# An antibody Fv against an Acetobacteraceae lipoprotein

An arginine on one strand of the target lay within reach of both antibody chains, offering a charged tip for polar bonds and a long stem for packing. The target was an ABC-type transport auxiliary lipoprotein component domain-containing protein from Acetobacteraceae. All structures and changes in binding were computed, not measured.

Target sequence: MNRRLLLTLPLLAGGCSLLPSRPYLETRRYALEPRRPASAPRARAPRGAILLRTLRAGPGMEVRGLRLVRPDGTLDVAFYDEWLAPPADLVESALREWLIASGVFTAVAAPGSRLSTPFVLEAEMVALQAEPGQARAVMTALLLSSAGDLLADPRVLAQRRLEAVVPLPPEATPAAQAAGMQAALGKLFVELESWLVSSVPQIRRR

Starting Fv: VH: QITLKESGPTLVKPTQTLTLTCTFSGFPKWKFRDYTSWIRQPPGKALEWLALILGTGNKSNNPSLKSRLTVTKDTSKNQVVLTMTNMDPVDTATYYCARSGWDMEGAYWGQGTLVTVSS VL: DIQMTQSPSSLSTSVGDRVTITCRASQGISNGLAWYQQKPGKAPKLLIYEASKLESGVASRFSGSGSGTDFTFTISSLQPEDVATYFCQQYQILPWTFGQGTKLEIK

In silico complex, binder last:
């Protein structure tokens, strides 16, 4: 009894080293950077500057793991496949670059900028996920005007829920799921740009 | 079970201020971006949007009515209030409130209240 | 403001016929368009939103199409209960604006 305890202390230390270590599986990290097509026309009559506020993460969108909705409706969040950063941060950066490339606005300001902006865009990333047969992106957006009276509350110009899907094979790999989600987001940005073009007054130049 | 009801005076004299209240029943609590709109329809004419207010308090008024319109909300009473100053006989209409989530999906309209403006 | 021009202003047709109503926006509104039915003395009822999406509980004979400036509302097979006035509405940018309506009657 006591001899077993004395011998087991070194074996317990050696036993900890003898226990199977968890197999190392390398985490794959994916970029999320849909690019505006080079063939898409730039706006000819840019509006004023717009402030793109910090994009809100919808419920469950704060985690980096790729999201999969199973056929039974349950949600899986991947352990070994993740975005490079929290998805809302990546989407905000991608949206900023998309809007700059579009030419719709004279400038796209970030929070804390000293630039005067007559327009404000607030948005929330509601869903970015793989589903049976498709990838889905969902965003809500609110367009405000702050022109005229700096002490007044911003006026609502428009608001919209935007949704896009692209096809996926039923057994898509994580890499194919990430690519599909990026493509869905790009499709969503096309619709968002069109919505902004229709919703923001043009500036007349003399 | 989900209802909106407009309440207020049905007869108003020219130059008076109209106050209409929209009371909600059966709705869940205000969601962040839910909105309530006021719309009117003069007899035999097209609908005209007047104002909206979001759950956040952001609002917008029809610029064709200049500063005559004020919209406010009281979330504790499930009410939205429209105030319209300097009423004129051309403002005779059925006044509706409507509440929607995003993008008009699931929009609910009240039954409307006819407001007559005459001396 | 975005003017909505609706045609025809009235239409009389037979049960079972296909009905087509058009709406044109004075500038692009993407798919920010709704279609309403209004019966006398009642509030408007939403049928179609986002130009083509059917509202929950609305019969499948109603449909919408179009994008940008030109939009079409269709009743595939007219029913007696479809006698009403039909309106388009843009909600792409405030102020929201409505078409003048199409009065639909049965011969």
């Amino acid at each position: 009894m006591n001899r077993r305890l004395l011998l087991t202390l070194p074996l317990l230390a050696g036993g900890c080293s003898l226990l199977p270590s968890r197999p190392y599986l390398e985490t794959r990290r994916y970029a999320l950077e849909p690019r505006r097509p080079a063939s898409a026309p730039r706006a000819r009559a840019p509006r004023g500057a717009i402030l793109l506020r910090t994009l809100r993460a919808g419920p469950g969108m704060e985690v980096r793991g790729l999201r999969l909705v199973r056929p039974d409706g349950t949600l899986d969040v991947a352990f070994y496949d993740e975005w490079l950063a929290p998805p809302a941060d990546l989407v905000e950066s991608a949206l900023r670059e998309w809007l700059i490339a579009s030419g719709v606005f004279t400038a796209v300001a970030a929070p804390g900028s000293r630039l005067s902006t007559p327009f404000v865009l607030e948005a929330e990333m509601v869903a970015l996920q793989a589903e049976p047969g498709q990838a889905r992106a969902v965003m809500t957006a609110l367009l405000l005007s702050s022109a005229g009276d700096l002490l007044a509350d911003p006026r609502v110009l428009a608001q919209r829920r935007l949704e896009a899907v692209v096809p996926l094979p039923p057994e898509a790999t994580p890499a194919a799921q990430a690519a599909g989600m990026q493509a869905a987001l790009g499709k969503l940005f096309v619709e968002l740009e069109s919505w902004l073009v229709s919703s923001v007054p043009q500036i007349r130049r003399r | 079970q989900i209802t909106l009801k407009e309440s207020g005076p049905t007869l108003v004299k020219p130059t008076q201020t109209l106050t209409l209240t929209c009371t909600f029943s059966g709705f869940p609590k205000w969601k962040f971006r839910d909105y309530t709109s006021w719309i009117r329809q003069p007899p035999g004419k097209a609908l005209e949007w007047l104002a909206l207010i979001l759950g956040t308090g952001n609002k917008s008024n029809n610029p064709s009515l200049k500063s005559r319109l004020t919209v406010t909300k009281d979330t504790s009473k499930n009410q939205v209030v429209l105030t319209m100053t300097n009423m004129d006989p051309v403002d005779t209409a059925t006044y509706y409130c409507a509440r929607s989530g995003w993008d008009m999906e699931g929009a609910y309209w009240g039954q409307g209240t006819l407001v007559t403006v005459s001396s | 403001d975005i003017q909505m021009t609706q045609s025809p202003s009235s239409l009389s047709t037979s049960v079972g016929d296909r009905v087509t109503i058009t709406c044109r926006a004075s500038q692009g509104i993407s798919n920010g368009l709704a279609w309403y039915q209004q019966k006398p003395g009642k509030a408007p009822k939403l049928l179609i939103y986002e130009a083509s999406k059917l509202e929950s509980g609305v019969a499948s004979r109603f449909s919408g199409s179009g994008s940008g400036t030109d939009f079409t509302f269709t009743i595939s097979s007219l029913q007696p209960e479809d006698v009403a006035t039909y309106f388009c509405q843009q909600y792409q940018i405030l102020p929201w604006t409505f078409g003048q309506g199409t009065k639909l009657e049965i011969k």

HC and LC mark the binder's heavy and light chains, each numbered sequentially; unmarked residues are the target's. At the start, that arginine, R160, formed a salt bridge with HC D103 and hydrogen bonds with LC N31 and LC Q92. HC W102 lay against it, while CDR-H2 and CDR-L3 made backbone hydrogen bonds to V156 and L157. Each design was built on the best so far, the incumbent.

1. With HC F32W and HC L54M, the predicted hold was looser than the starting Fv's. In CDR-H2, HC L54 had rested on L142 and V156, a natural hydrophobic match, whereas HC F32 in CDR-H1 had no stable partner. The variant could not be placed reliably, leaving the cause uncertain.

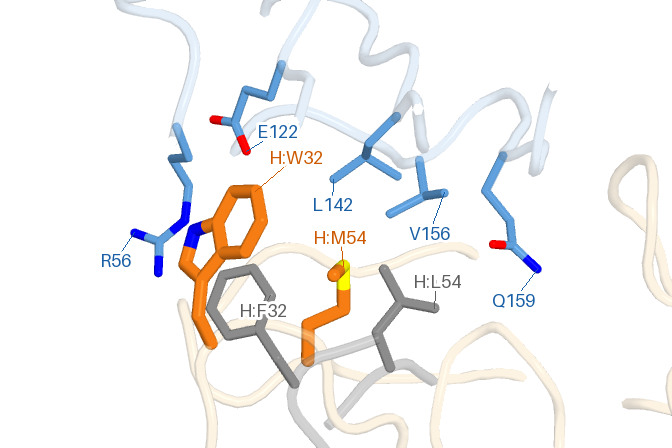
HC L54M and HC F32W near L142, V156 and E122, with old side chains gray, new ones orange and target residues blue. These views use one predicted model apiece and draw its polar contacts as dashes; the discussion ignores those that don't recur across predictions.

2. Next to the incumbent, the design with HC R33Y, HC L52W and HC D103W was predicted to bind far worse. Bulky aromatics replaced an arginine grazing Q159, a leucine against V156 and the CDR-H3 aspartate paired with R160. Crowding was plausible, but no dependable structure emerged to show it.

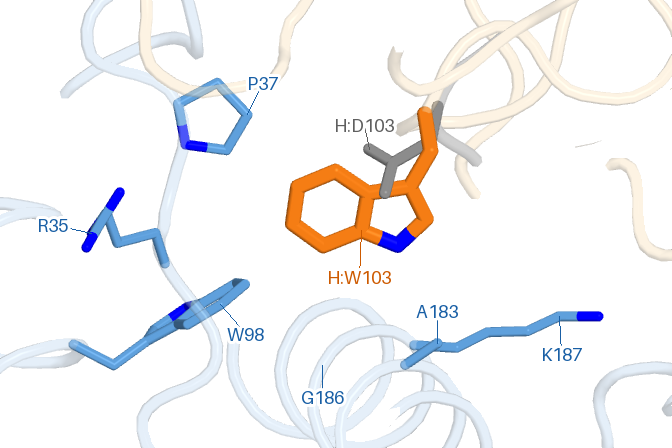
HC D103W, with the old binder laid onto the new pose, beside target R35, W98 and K187.

3. HC L52V, HC L54H and LC S30G registered as a large computed regression. Both CDR-H2 leucines had covered V156, while the CDR-L1 serine only brushed E191. Shortening one leucine and making the other polar may have spoiled that cover, although the new pose was too uncertain to tell.

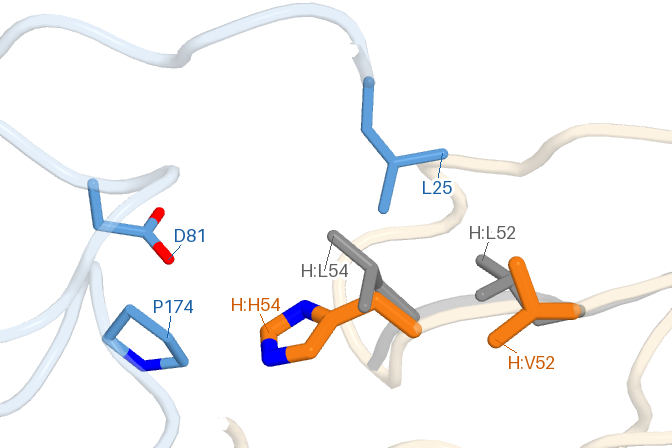
HC L54H and HC L52V, with the old binder laid onto the new pose, beside target L25, D81 and P174.

4. For HC K59M and LC S30L, the prediction was, in a word, better. LC L30 packed against helix residues S194 and W195, where serine had offered little. HC M59 kept the backbone bond to V156, so the leucine seemed the likelier contributor. Although LC Q92 left W195 and LC L94 lost its bond to L157, this design became the incumbent.

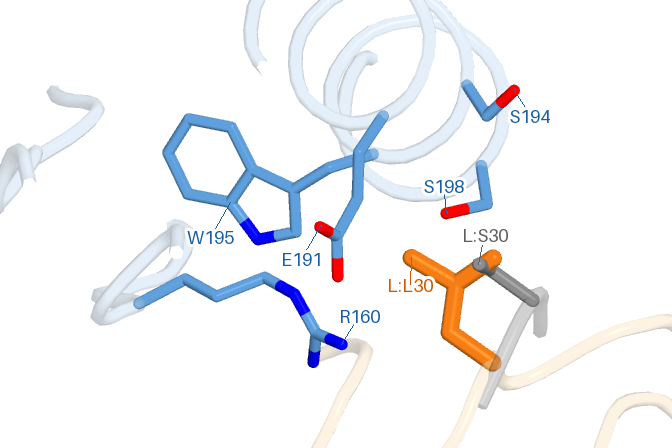
LC S30L beside target E191, S194 and W195.

5. Following HC R33H, HC M59K and HC S60N, the binder was expected to bind less tightly. In the incumbent, HC R33 of CDR-H1 hydrogen-bonded to T140 and Q159 and leaned on L142 and Q159; the shorter histidine scarcely reached this surface. HC N60 kept serine's bond to the V156 backbone but not its packing. Either loss could have mattered.

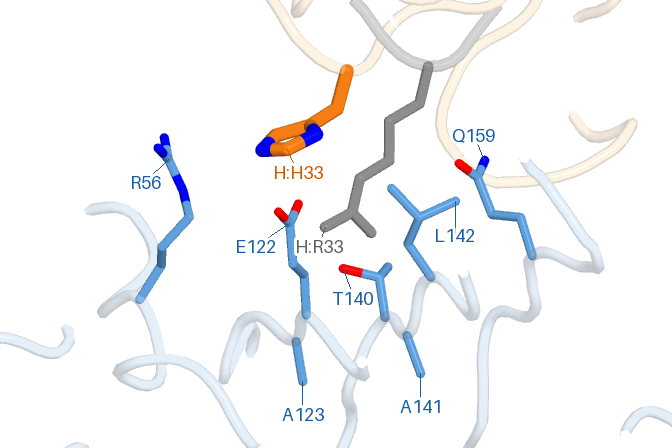
HC R33H beside target T140, L142 and Q159.

6. With HC D103S and LC G32A, the modelled hold was far looser than the incumbent's. HC D103 no longer had a steady partner, and serine merely skimmed R160 and R161. In CDR-L1, alanine grazed R160 as glycine had. HC R33 lost its packing against Q159, but these small shifts did not explain so large a decline.

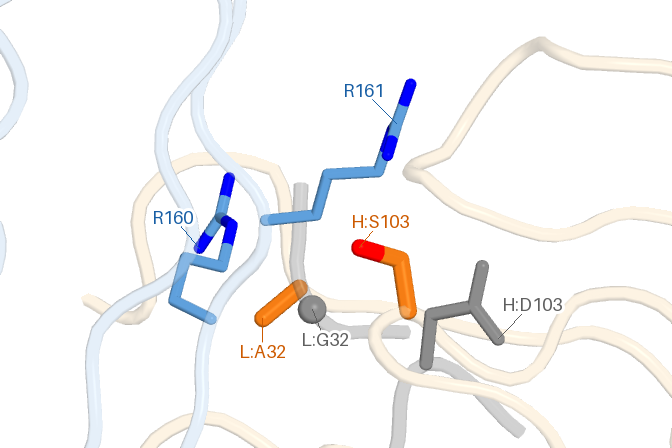
HC D103S and LC G32A beside target R160 and R161.

7. The design with HC Y35F, HC L52F and HC N58K was predicted to bind far worse than the incumbent. HC Y35 had lain against Q159, HC L52 against V156, and HC N58 against L144 while bonding to the P154 backbone. Without a trustworthy pose, the missing hydroxyl, added bulk and new charge could not be weighed separately.

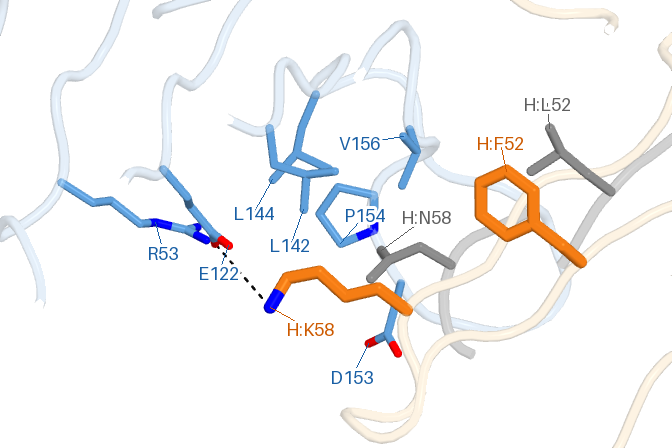
HC N58K and HC L52F beside target L144, P154 and V156.

8. HC M59K, HC W102F and HC D103S registered as a large computed improvement, giving a new incumbent. In CDR-H3, tryptophan had covered Q159 through R161; the smaller phenylalanine kept Q159 and R160 and reached T140, A141 and L142. HC S103 bonded to the R161 backbone, and the restored HC K59 kept the backbone bond to V156. HC F32 gained E122, A123 and E124, while HC R33 and HC Y35 lost contacts with Q159. Since HC D103S had also appeared in design 6, its value may have depended on the smaller neighboring ring, or been masked there by LC G32A.

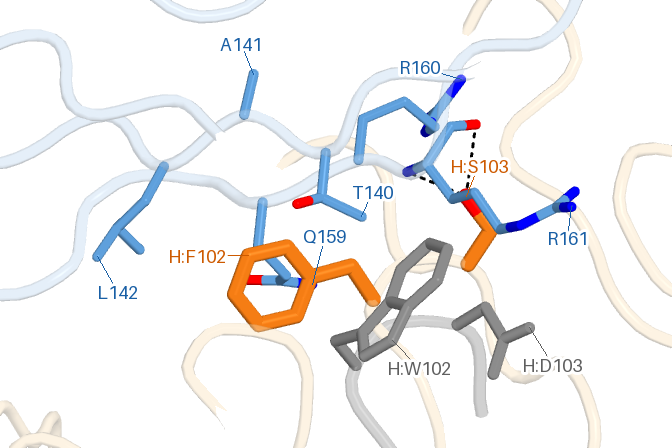
HC W102F and HC D103S beside target T140 to L142 and Q159 to R161.

9. The predicted result of HC S60N, HC S103G and LC G32D was, in a word, worse. LC D32 gained a salt bridge with R160, and HC N60 preserved the contacts with V156. Glycine, however, lacked the hydroxyl for the R161 backbone, and HC F32 slipped from T140 and L142. The new charge pair apparently did not offset the other changes.

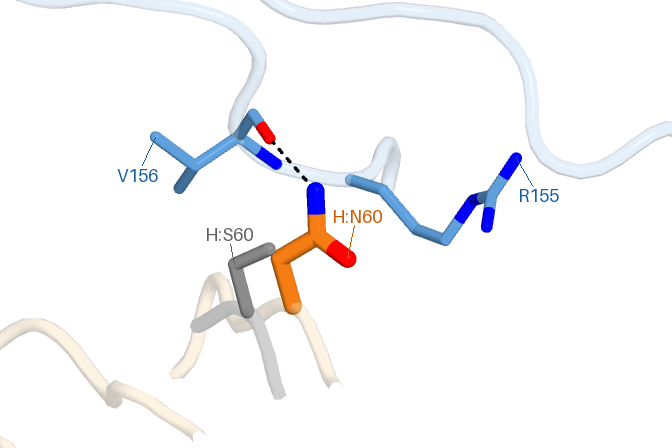
HC S60N beside target R155 and V156.

10. Following HC R33Q, LC Y91F and LC I93V, the binder was expected to bind more tightly, and all three substitutions were carried forward. HC Q33 kept T140 but gave up V126 and a salt bridge with E124. In CDR-L3, glancing contacts gave way to packing, LC F91 against R160 and LC V93 against S199, and LC L94 regained its backbone bond to L157. LC K53 lost both a salt bridge with E163 and a like-charge approach to R161. The slightly smaller side chains may have let CDR-L3 settle closer.

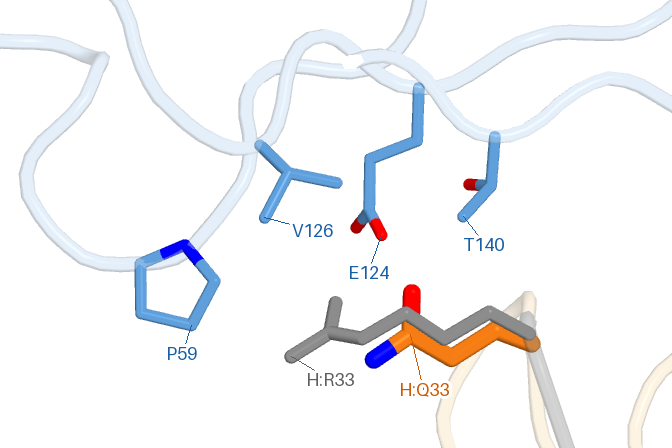
HC R33Q beside target E124, V126 and T140.

11. With HC L54R, HC T56I and LC G32M, the predicted hold was looser than the incumbent's. HC R54 still met L142, but brought a charge to a hydrophobic spot, and HC I56 stayed as peripheral as threonine. LC M32 added packing against R160 and W195, yet LC E50 lost its salt bridge with R160, suggesting that methionine disturbed the arginine's surroundings.

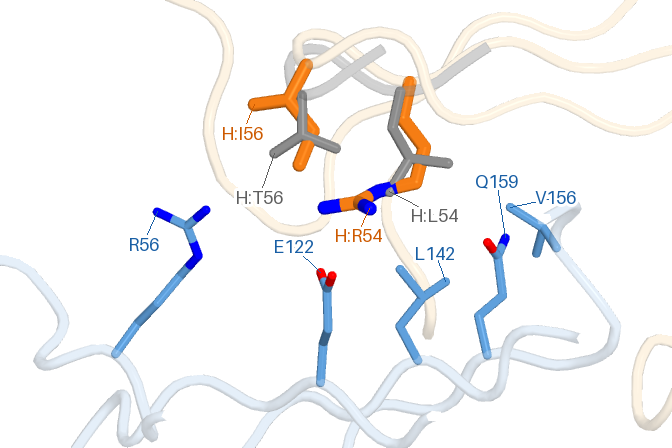
HC L54R and HC T56I beside target R56, E122 and L142.

12. Next to the incumbent, the design with HC Y35R, HC F102W and LC N31M was computed to bind worse. HC R35 reproduced tyrosine's bond and packing with Q159, and HC W102 traded R161 for L142. The clearest loss was the hydrogen bond from LC N31 to R160, which methionine did not replace. HC F32 also left T140, perhaps displaced by the larger ring.

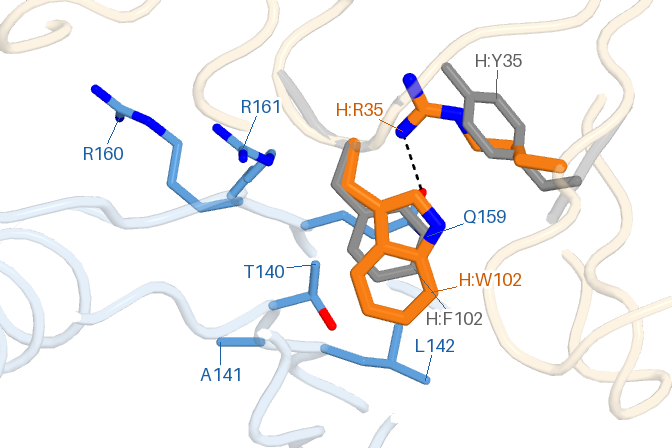
HC F102W and HC Y35R beside target T140, Q159 and R160.

13. HC F102G, LC Q92F and LC L94V registered as a large predicted regression. Glycine removed a ring spanning T140, A141 and Q159 through R161. LC F92 lay against the helix but could not make glutamine's hydrogen bonds to R160, S198 and S199. LC V94 kept L157 but fell short of V156, and HC F32 lost E122 through E124. The cost was probably shared between the chains.

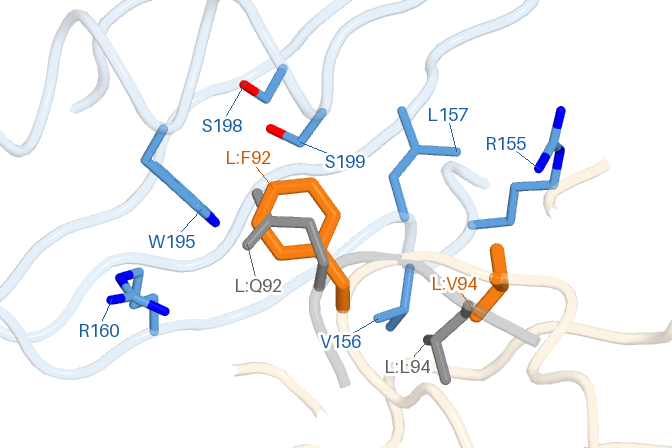
LC Q92F and LC L94V beside target V156, L157, R160 and S199.

14. For LC F91Y, LC V93L and LC W96Y, the prediction came down to one word: worse. LC Y96 gained a hydrogen bond to Q159, which tryptophan had only brushed, and LC L93 still met S199. However, LC Y91 lost phenylalanine's packing against R160, and the salt bridges from LC E50 to R160 and HC E105 to R161 disappeared. Poorer enclosure of the two arginines was a plausible cause.

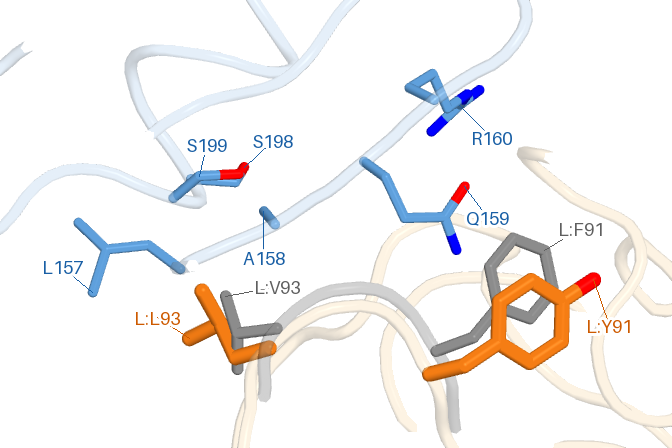
LC V93L and LC F91Y beside target Q159, R160 and S199.

Design 10 was the best overall, with a confidently modelled interface and far better predicted binding than the start. It carried HC R33Q, HC W102F, HC D103S, LC S30L, LC Y91F and LC I93V.

Final Fv: VH: QITLKESGPTLVKPTQTLTLTCTFSGFPKWKFQDYTSWIRQPPGKALEWLALILGTGNKSNNPSLKSRLTVTKDTSKNQVVLTMTNMDPVDTATYYCARSGFSMEGAYWGQGTLVTVSS VL: DIQMTQSPSSLSTSVGDRVTITCRASQGILNGLAWYQQKPGKAPKLLIYEASKLESGVASRFSGSGSGTDFTFTISSLQPEDVATYFCQQFQVLPWTFGQGTKLEIK

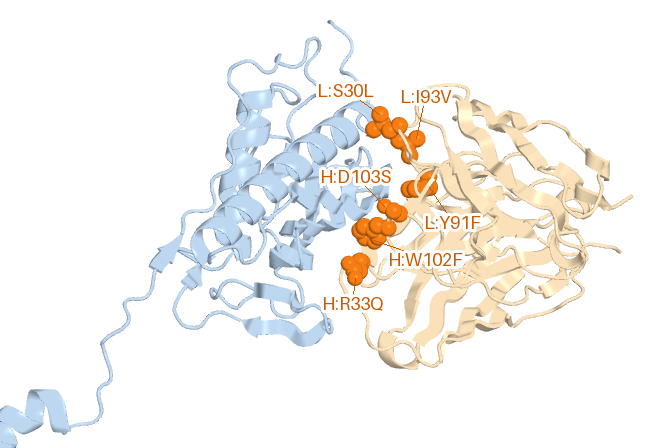
The final complex, with the target pale blue, the binder pale orange and side chains that differ from the start as orange spheres.

Because substitutions always came in groups, preferences at single positions remained inferences. Over the target's strands, the predictions favored phenylalanines at HC 32 and HC 102, with a small hydrogen-bonding residue at HC 103 for the R161 backbone. Around R160 they favored mixed chemistry: the ring of LC F91, the amides of LC N31 and LC Q92, and the charge of LC E50, with HC E105 pairing with R161 and HC Y35 bonding to Q159. Leucines at HC 52, HC 54 and LC 94 suited the hydrophobic L142, V156 and L157, secured by backbone bonds from HC 59 and LC 94. Modest aliphatic side chains at LC 30 and LC 93 suited the helix.

The predictions disfavored every design that replaced either CDR-H2 leucine, enlarged LC G32, introduced HC S60N or removed an amide partner of R160. An added salt bridge or hydrogen bond was no assurance of better predicted binding when established contacts were lost alongside it.